Researcher: The target is the flagellar biosynthesis repressor FlbT from Hyphomicrobiales: MNISLRRGERIFINGAVLRVDRKVCLELLNDVTFLLESHVMQAESATTPLKRLYFVIQTMLMSPNDCETALQLCREMFVSLGGSAHDRRIMDGLRTAVQNIEDKKMFEALKTVRGLFPIEAELIAVNAEGAREVA

The starting binder is: SRRNRIRKERLVRRLKRVAKRLLRSDNPYFVRSILKLLVAILEDYGHKSPRIQRRKKKLERALDDAESNRRSAREFVEFFLEILEAIRRE

Modelled complex:
């Protein structure tokens, strides 16, 4: 797998944090867990339940020594989301993300949750319109 | 209502469990990041006490200012736990 990094960009790989001083291309010769800095969600941007789930999962990649704490929080969030989700696409995506985490495929879990963001945004917009019309 | 009181107690218990586990971390960035998230989760719960809201804002400001201070991480966790206890009693 080939990864392109711009000057000054960081990569989080297997608990290491690397920064490049110029544009480089890295070839990963085996499967490793990584997260590009350009795809890191800041805490301030985690403004919806699914974005908060994404944020917690990414902390397992960025701070692997604290993975057990992040897993506990993920379990609490999956329970909360599963109890309130009414959209089948959200439920199916959450089930897939749980399986990915159990299989220690955190990057796949991030991709799965990220794919749900447009659906979540749609559902939030519909709920906001409903509340405004009832009021 | 009884249902709302039960939901509050469950939420507080869950967040306390996570917060106490943060005391085992020696990574101030991780602790600060997770605490910011826990405060946001409390905000969604919507507890309306002005006293609780002031405490939450105080913690948020402190978390922004203490990005790299490991010693402060335990103090932030303890302050968050005090906020949760205050919510439980109200």
């Amino acid at each position: 797998m080939n990864i392109s990094l711009r000057r000054g960009e960081r990569i989080f790989i297997n608990g290491a944090v690397l920064r490049v001083d110029r544009k480089v291309c890295l070839e990963l010769l085996n499967d490793v867990t990584f997260l590009l800095e350009s795809h890191v969600m800041q805490a301030e941007s985690a403004t919806t339940p699914l974005k908060r789930l994404y944020f917690v999962i990414q902390t397992m990649l960025m701070s692997p020594n604290d993975c057990e704490t992040a897993l506990q929080l993920c379990r609490e969030m999956f329970v909360s989301l599963g109890g309130s989700a009414h959209d089948r696409r959200i439920m199916d995506g959450l089930r897939t993300a749980v399986q990915n985490i159990e299989d220690k495929k955190m990057f796949e879990a991030l991709k799965t949750v990220r794919g749900l963001f447009p659906i979540e945004a749609e559902l939030i917009a519909v709920n906001a319109e409903g509340a405004r019309e009832v009021a | 209502s009884r249902r709302n009181r039960i939901r509050k107690e469950r939420l507080v218990r869950r967040l306390k469990r996570v917060a106490k586990r943060l005391l085992r971390s020696d990574n101030p960035y991780f602790v600060r990041s997770i605490l910011k998230l826990l405060v946001a989760i409390l905000e969604d719960y919507g507890h309306k006490s002005p006293r609780i809201q002031r405490r939450k804002k105080k913690l948020e400001r402190a978390l922004d200012d203490a990005e790299s201070n490991r010693r402060s991480a335990r103090e932030f966790v303890e302050f968050f736990l005090e906020i949760l206890e205050a919510i439980r009693r109200e």

Modeller: The structures and binding effects here are all computed predictions, not measurements.

Researcher: Would glutamate in place of Arg17 make the binder better?

Modeller: Probably not; predicted binding looks unchanged. The binder's Arg17 forms a salt bridge with target Glu76, whereas glutamate only grazes target Gln72. That bridge seems dispensable here. The starting binder remains the parent sequence, on which the next step builds.

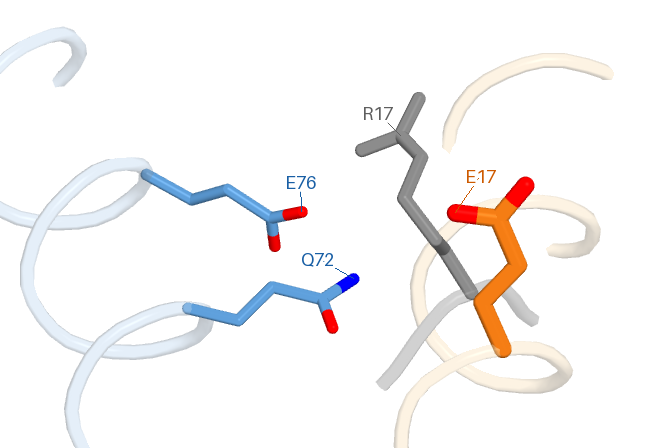
Glutamate (orange) in place of binder Arg17 (gray), with target Gln72 and Glu76 in blue. In every panel, a dashed line is a polar contact in that particular model; the text follows the consensus of the predictions, so the two can differ.

Researcher: What happens to binding if we go with glutamate in place of Asn27?

Modeller: Nothing much is predicted to change. This binder loop residue trades a hydrogen bond to target Ser63 for one to Asn65, and rests against the target's Asn65 and Asp66. The exchange may simply be even, and the parent sequence stays.

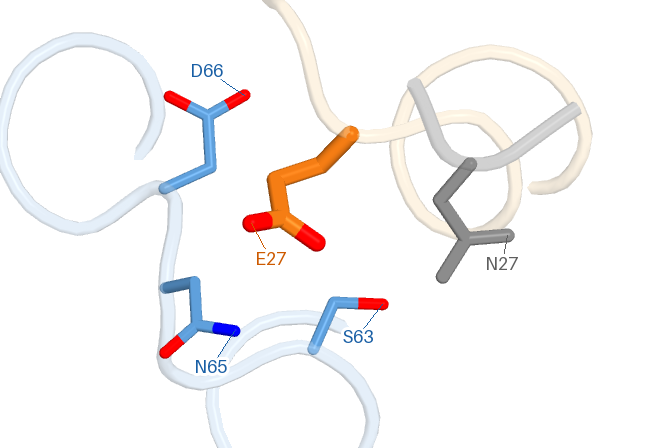
Glutamate in place of binder Asn27, with target Ser63, Asn65 and Asp66.

Researcher: With glutamine in place of Arg17, aspartate in place of Asn27 and threonine in place of Ile34, would the complex be more or less stable?

Modeller: Less stable, by prediction, so none is kept. Glutamine swaps the bridge to target Glu76 for a hydrogen bond to Gln72. Aspartate loses the bond to target Ser63 and sits near the like-charged Asp66. In helix 2, threonine scarcely reaches target Leu73, which isoleucine packs against. Repulsion and lost packing could both contribute.

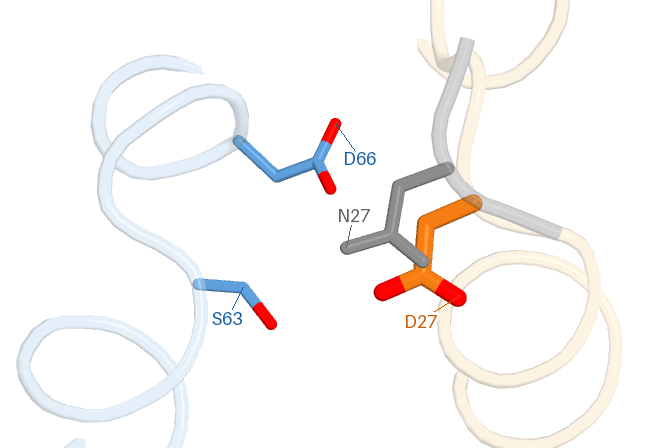
Aspartate in place of binder Asn27, with target Ser63 and Asp66.

Researcher: Explain what leucine in place of Val18, lysine in place of Arg21 and histidine in place of Ile41 do to binding.

Modeller: They are predicted to impair it and are dropped. The original residues lie against target Leu73, Gln72 and Arg52, respectively. The variant cannot be placed reliably on the target, so there are no new contacts to explain the decline.

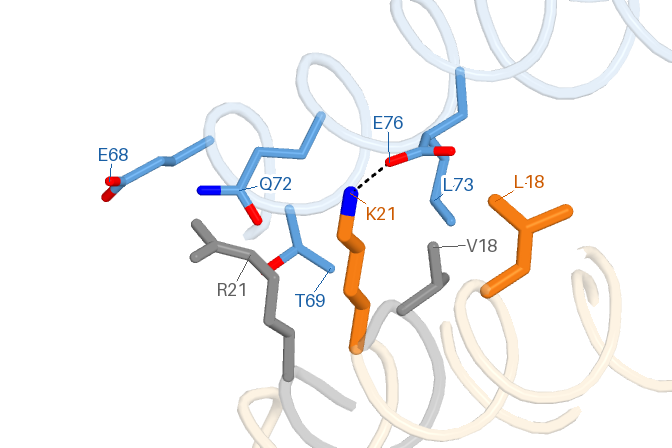
Lysine in place of binder Arg21 and leucine in place of Val18, with target Glu68, Thr69, Gln72, Leu73 and Glu76.

Researcher: Would alanine in place of Val18, phenylalanine in place of Leu22 and asparagine in place of Lys36 make the binder better?

Modeller: Probably not; it looks far worse in the prediction. In the parent sequence, which stands, Val18 touches target Leu73, Lys36 touches target Ala43, and Leu22 has no consistent partner. The variant's bound position is uncertain, and no single mutation can be blamed.

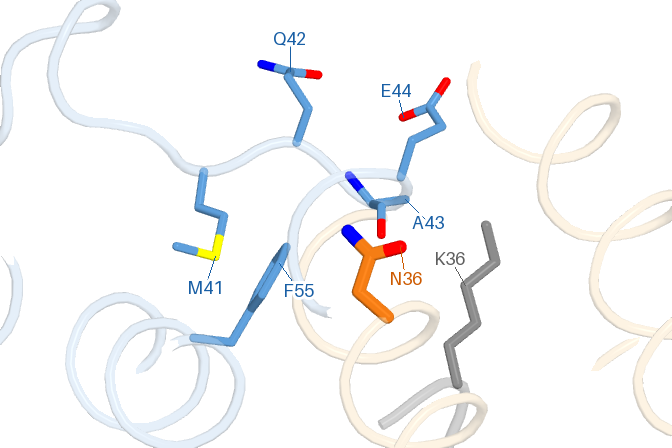
Asparagine in place of binder Lys36, with target Met41, Gln42, Ala43, Glu44 and Phe55.

Researcher: What happens to binding with methionine in place of Ile34?

Modeller: It is predicted to improve, and Met34 enters the parent sequence. Isoleucine in helix 2 packs against target Leu73, while methionine just brushes target Thr59 and Leu73. A longer, flexible nonpolar chain may fit better between them, though such light contacts hardly explain the gain.

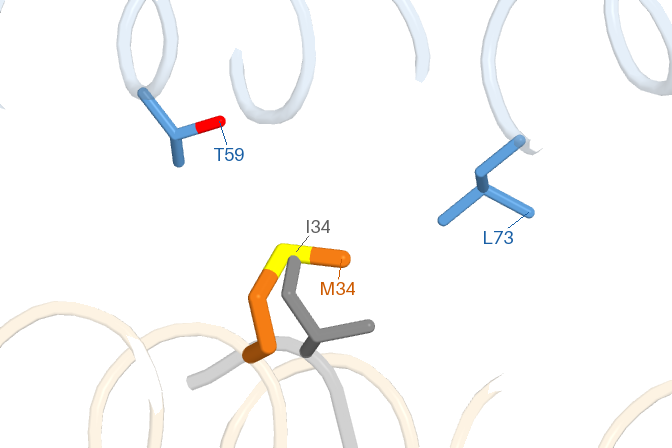
Methionine in place of binder Ile34, with target Thr59 and Leu73.

Researcher: If glutamate went in place of both Ile41 and Arg51, and leucine in place of Asp64, would the complex be more or less stable?

Modeller: Less stable, as modelled, so the parent sequence holds. Glutamate at 41 lies against target Arg52, as isoleucine does. In helix 3, position 51 has no lasting target contact either way, and Leu64 removes a like-charge pairing with target Glu44 without gaining a partner. This step cannot separate their effects.

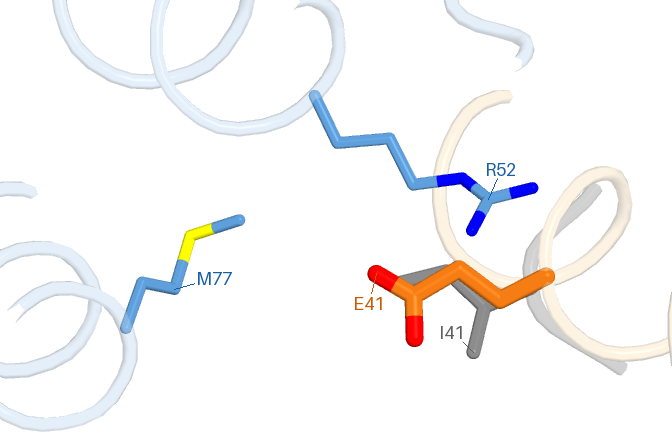
Glutamate in place of binder Ile41, with target Arg52 and Met77.

Researcher: Explain what glutamate in place of Ile41 does alone.

Modeller: It impairs predicted binding and is discarded, and it could account for the previous result. Both side chains pack against target Arg52, but glutamate forms no salt bridge despite its opposite charge. This spot probably prefers nonpolar packing, which the hydrocarbon stem of an arginine can offer.

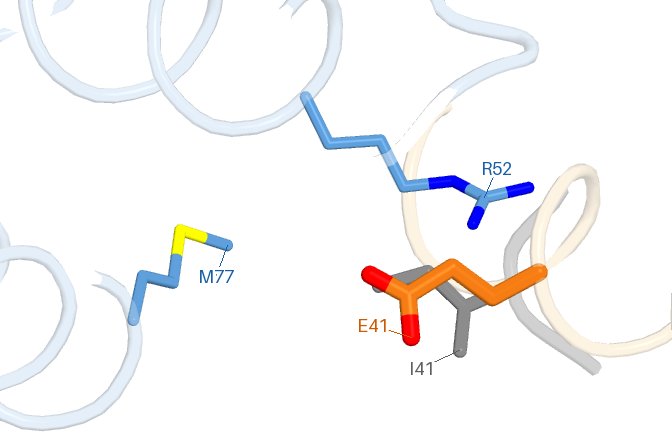
Glutamate alone in place of binder Ile41, with target Arg52 and Met77.

Researcher: Would tyrosine in place of Ser25 make the binder better?

Modeller: Probably not; the prediction is far worse, so serine stays. From its binder loop, Ser25 hydrogen-bonds to target Asp66. With tyrosine, no dependable bound arrangement emerges. The ring may be too bulky for a site that suits a small hydroxyl side chain.

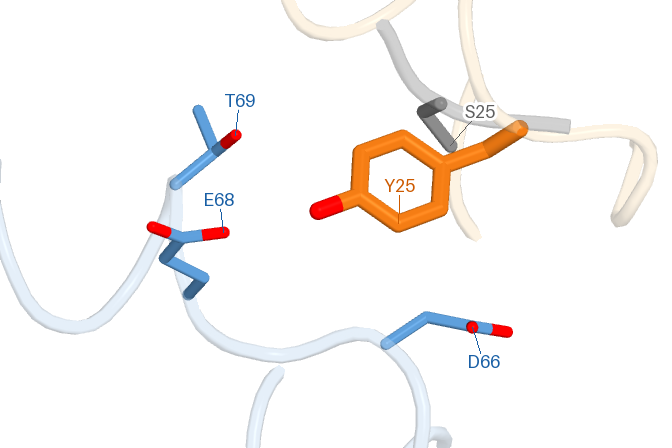
Tyrosine in place of binder Ser25, with target Asp66, Glu68 and Thr69.

Researcher: What happens if we go with lysine in place of Arg17, arginine in place of Phe30 and tryptophan in place of Leu37?

Modeller: Predicted binding gets much weaker, and none is retained. In the parent sequence, Arg17 pairs with target Glu76, Phe30 nestles among target Thr59, Ser63, Asp66, Thr69 and Ala70, and Leu37 meets target Arg52 and Phe55. Burying a charge at 30 or crowding 37 could be costly, but the variant's placement is too uncertain to tell.

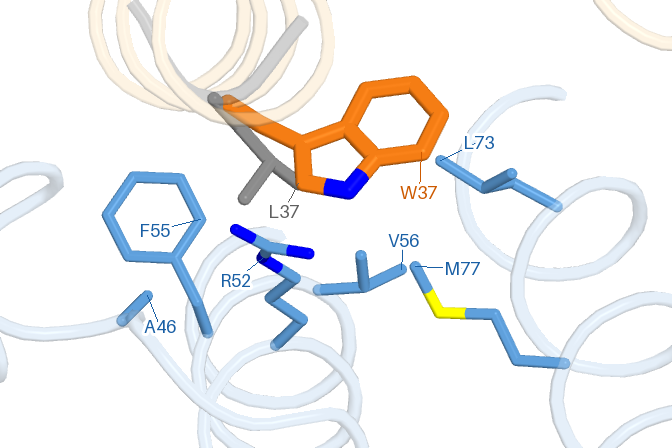
Tryptophan in place of binder Leu37, with the variant laid onto the earlier design's pose beside target Ala46, Arg52, Phe55, Val56, Leu73 and Met77.

Researcher: If serine went in place of Ile41, would the complex be more or less stable?

Modeller: It is expected to be much less stable, so serine is rejected. Isoleucine's packing against target Arg52 dwindles to a glancing touch. Together with the glutamate result, this suggests that binder position 41 needs nonpolar bulk.

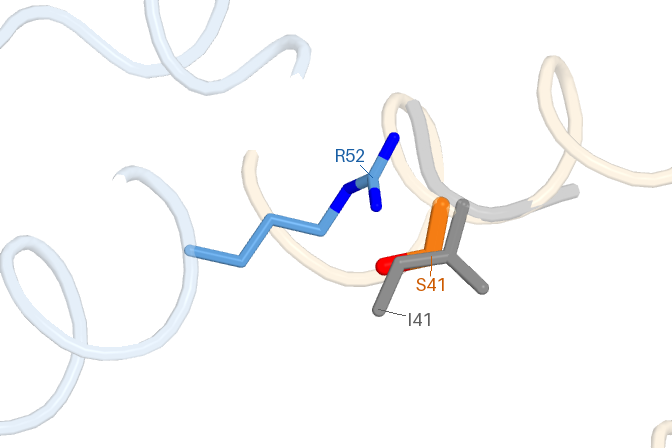
Serine in place of binder Ile41, with target Arg52.

Researcher: Explain what lysine in place of Leu81 does to binding.

Modeller: It leaves predicted binding about the same. Neither residue makes persistent contact with the target from helix 4, which probably explains the indifference. The parent sequence keeps leucine.

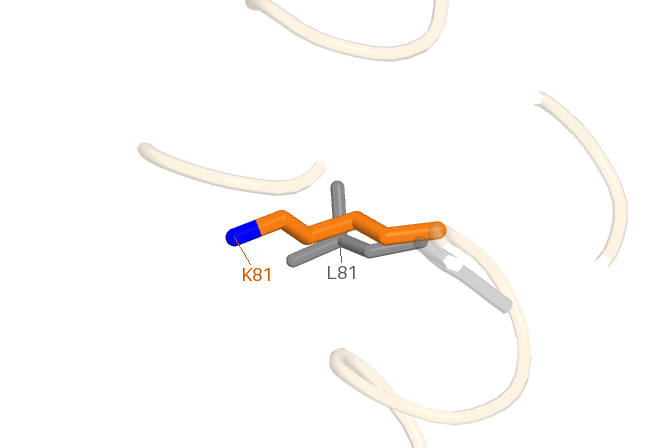
Lysine in place of binder Leu81, with no target residue near enough to draw.

Researcher: Would aspartate in place of Ala40 make the binder better?

Modeller: Probably not; predicted binding looks far worse, and alanine stays. A backbone hydrogen bond to target Arg52 gives way to a salt bridge, and binder Arg14 gains packing and a bridge with target Glu76. However, binder Ile41 loses its packing on Arg52. The new charge pairs may not repay that loss and the cost of stripping water from aspartate.

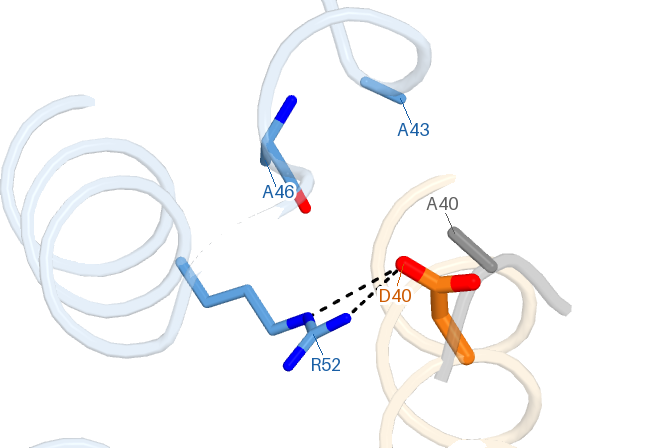
Aspartate in place of binder Ala40, with target Ala43, Ala46 and Arg52.

Researcher: What happens to binding with tyrosine in place of Arg21?

Modeller: It gets weaker in the prediction, so the parent sequence is unchanged. From helix 1, arginine leans on target Gln72 and hydrogen-bonds to it. Tyrosine lies against target Thr69 and Gln72 without that bond. A rigid ring may suit this polar patch poorly.

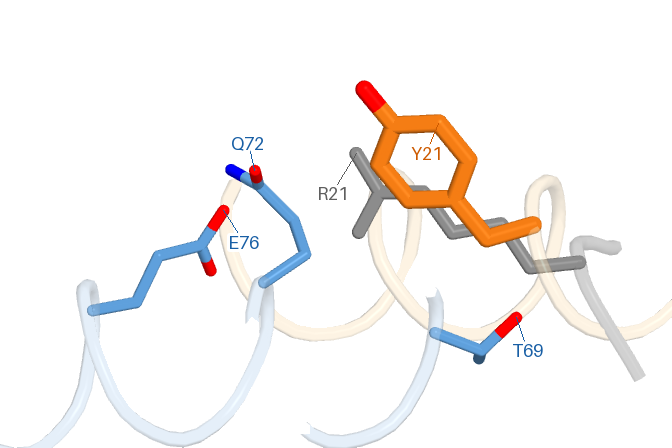
Tyrosine in place of binder Arg21, with target Thr69, Gln72 and Glu76.

Researcher: If the binder had alanine in place of Arg21, methionine in place of Ile41 and threonine in place of Asn69, would the complex be more or less stable?

Modeller: More stable, as computed, and all three join the parent sequence. Alanine gives up the bond to target Gln72 and rests on target Thr69. Methionine keeps the contact with target Arg52 and also reaches Met77. The binder's own position 69, in a loop, has no steady partner before or after. Binder Arg14 also settles against target Leu73 and Glu76, forming a salt bridge with the latter. The added packing may help, but credit belongs to the set.

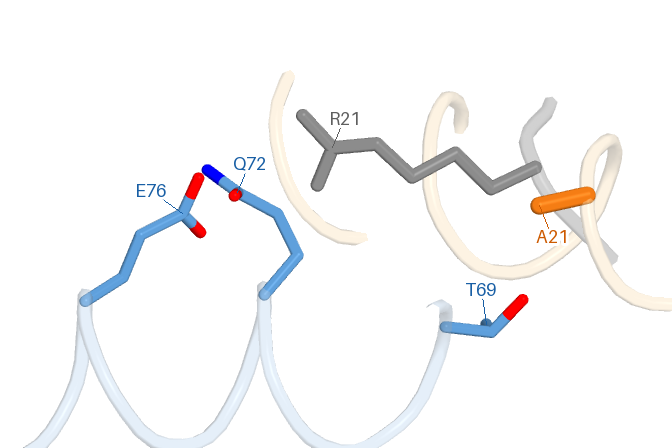
Alanine in place of binder Arg21, with target Thr69, Gln72 and Glu76.

Researcher: Explain what valine in place of Leu37 does to binding.

Modeller: It enhances predicted binding and is carried forward. Leucine lies against target Arg52 and Phe55, whereas valine meets the nonpolar Val56, Leu73 and Met77. Binder Arg14 shifts from target Leu73 to Val79, binder Val18 gains target Gln72, and binder Met34 gains target Phe55. The smaller side chain may let the helices seat better, although binder Ala21 loosens from target Thr69 and binder Asn27 loses its bond to target Ser63.

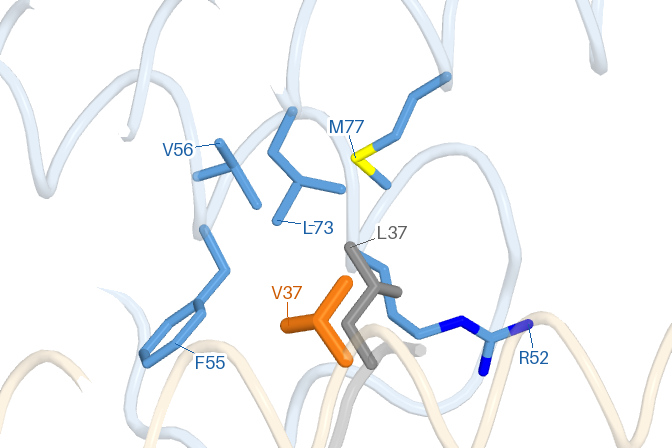
Valine in place of binder Leu37, with the old binder laid onto the new pose beside target Arg52, Phe55, Val56, Leu73 and Met77.

Researcher: Would methionine in place of Arg14 make the binder better?

Modeller: Probably not; it is predicted to be far worse, so arginine remains. From helix 1, Arg14 packs against target Glu76 and Val79 and pairs with Glu76's charge. Methionine touches target Leu73 and Glu76 but cannot form that bridge. Binder Met34 also loses target Phe55, and binder Val37 loses target Leu73 and Met77. Binder Asn27 and Phe30 regain target Ser63, but binder Asp64 nears the like-charged target Glu44. Arginine may therefore hold the whole interface in register.

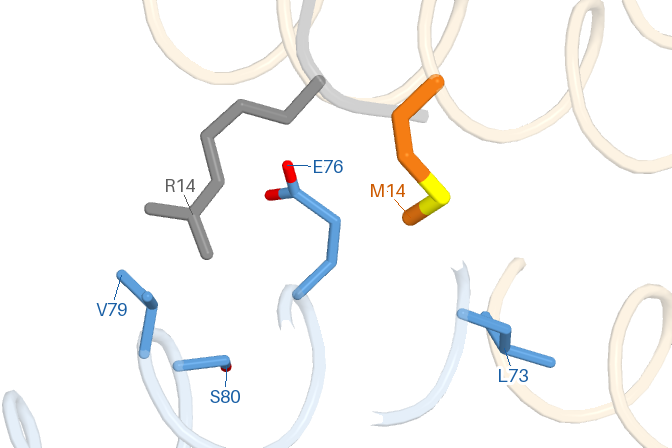
Methionine in place of binder Arg14, with target Leu73, Glu76, Val79 and Ser80.

Researcher: What happens if we go with glutamine in place of Leu11, arginine in place of Ala21 and glutamate in place of Met41?

Modeller: Modelled binding gets much weaker, and the set is dropped. Binder position 11 has no regular target contact either way. Where alanine skims target Thr69 and Gln72, arginine packs against Gln72 and forms a salt bridge with Glu68. Glutamate exchanges packing on target Met77 for a bridge to Arg52, and binder Arg14 slips off target Val79. Lost nonpolar bulk at 41 is a plausible cause, though this step does not isolate it.

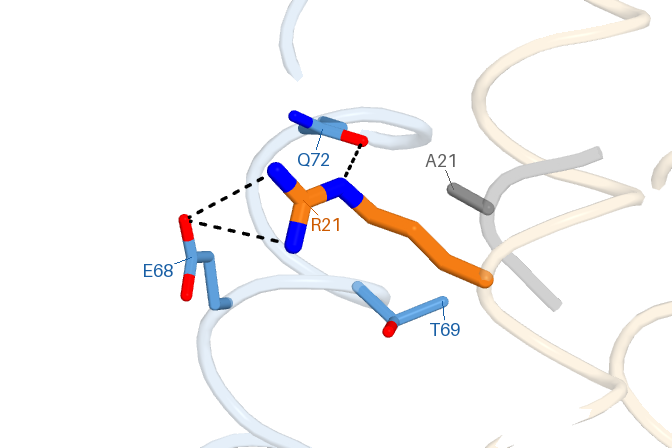
Arginine in place of binder Ala21, with target Glu68, Thr69 and Gln72.

Researcher: Which design comes out best overall?

Modeller: The one carrying Ala21, Met34, Val37, Met41 and Thr69. It is predicted to be far better than the start, with a confidently modelled interface: SRRNRIRKERLVRRLKRVAKALLRSDNPYFVRSMLKVLVAMLEDYGHKSPRIQRRKKKLERALDDAESTRRSAREFVEFFLEILEAIRRE

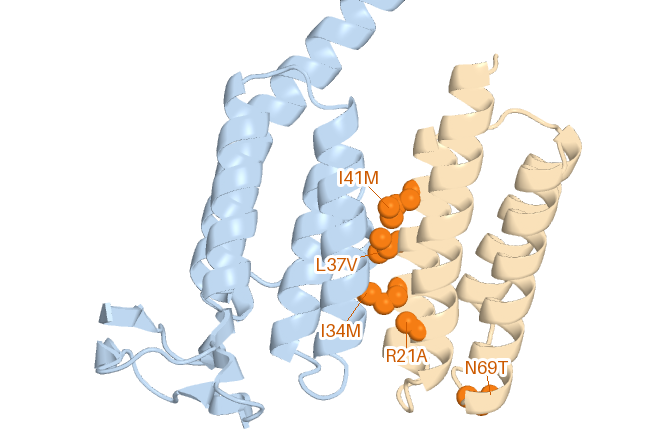
The final complex, with the target pale blue, the binder pale orange and side chains that differ from the start as orange spheres.

Researcher: What does this target want from a binder?

Modeller: The predictions favor a nonpolar face on binder helix 2: flexible methionine at 34, compact valine at 37 and a sizeable nonpolar chain at 41, together covering target Phe55, Val56, Thr59, Leu73 and Met77. Binder Val18, Leu22, Phe30, Ser33 and Leu38 extend the packing, though no step tests them individually.

Around that face, they favor arginine at 14 against target Glu76, a small hydrogen-bonding serine at 25 beside target Asp66, and alanine at 40 against target Arg52, which binder Asp44 already pairs with. Binder positions 17, 27 and 81 each tolerate the single mutation tried.

They disfavor tyrosine at 21 or 25, aspartate at 40, glutamate or serine at 41, and methionine at 14. Above all, they discourage giving up nonpolar packing to gain another salt bridge with target Arg52.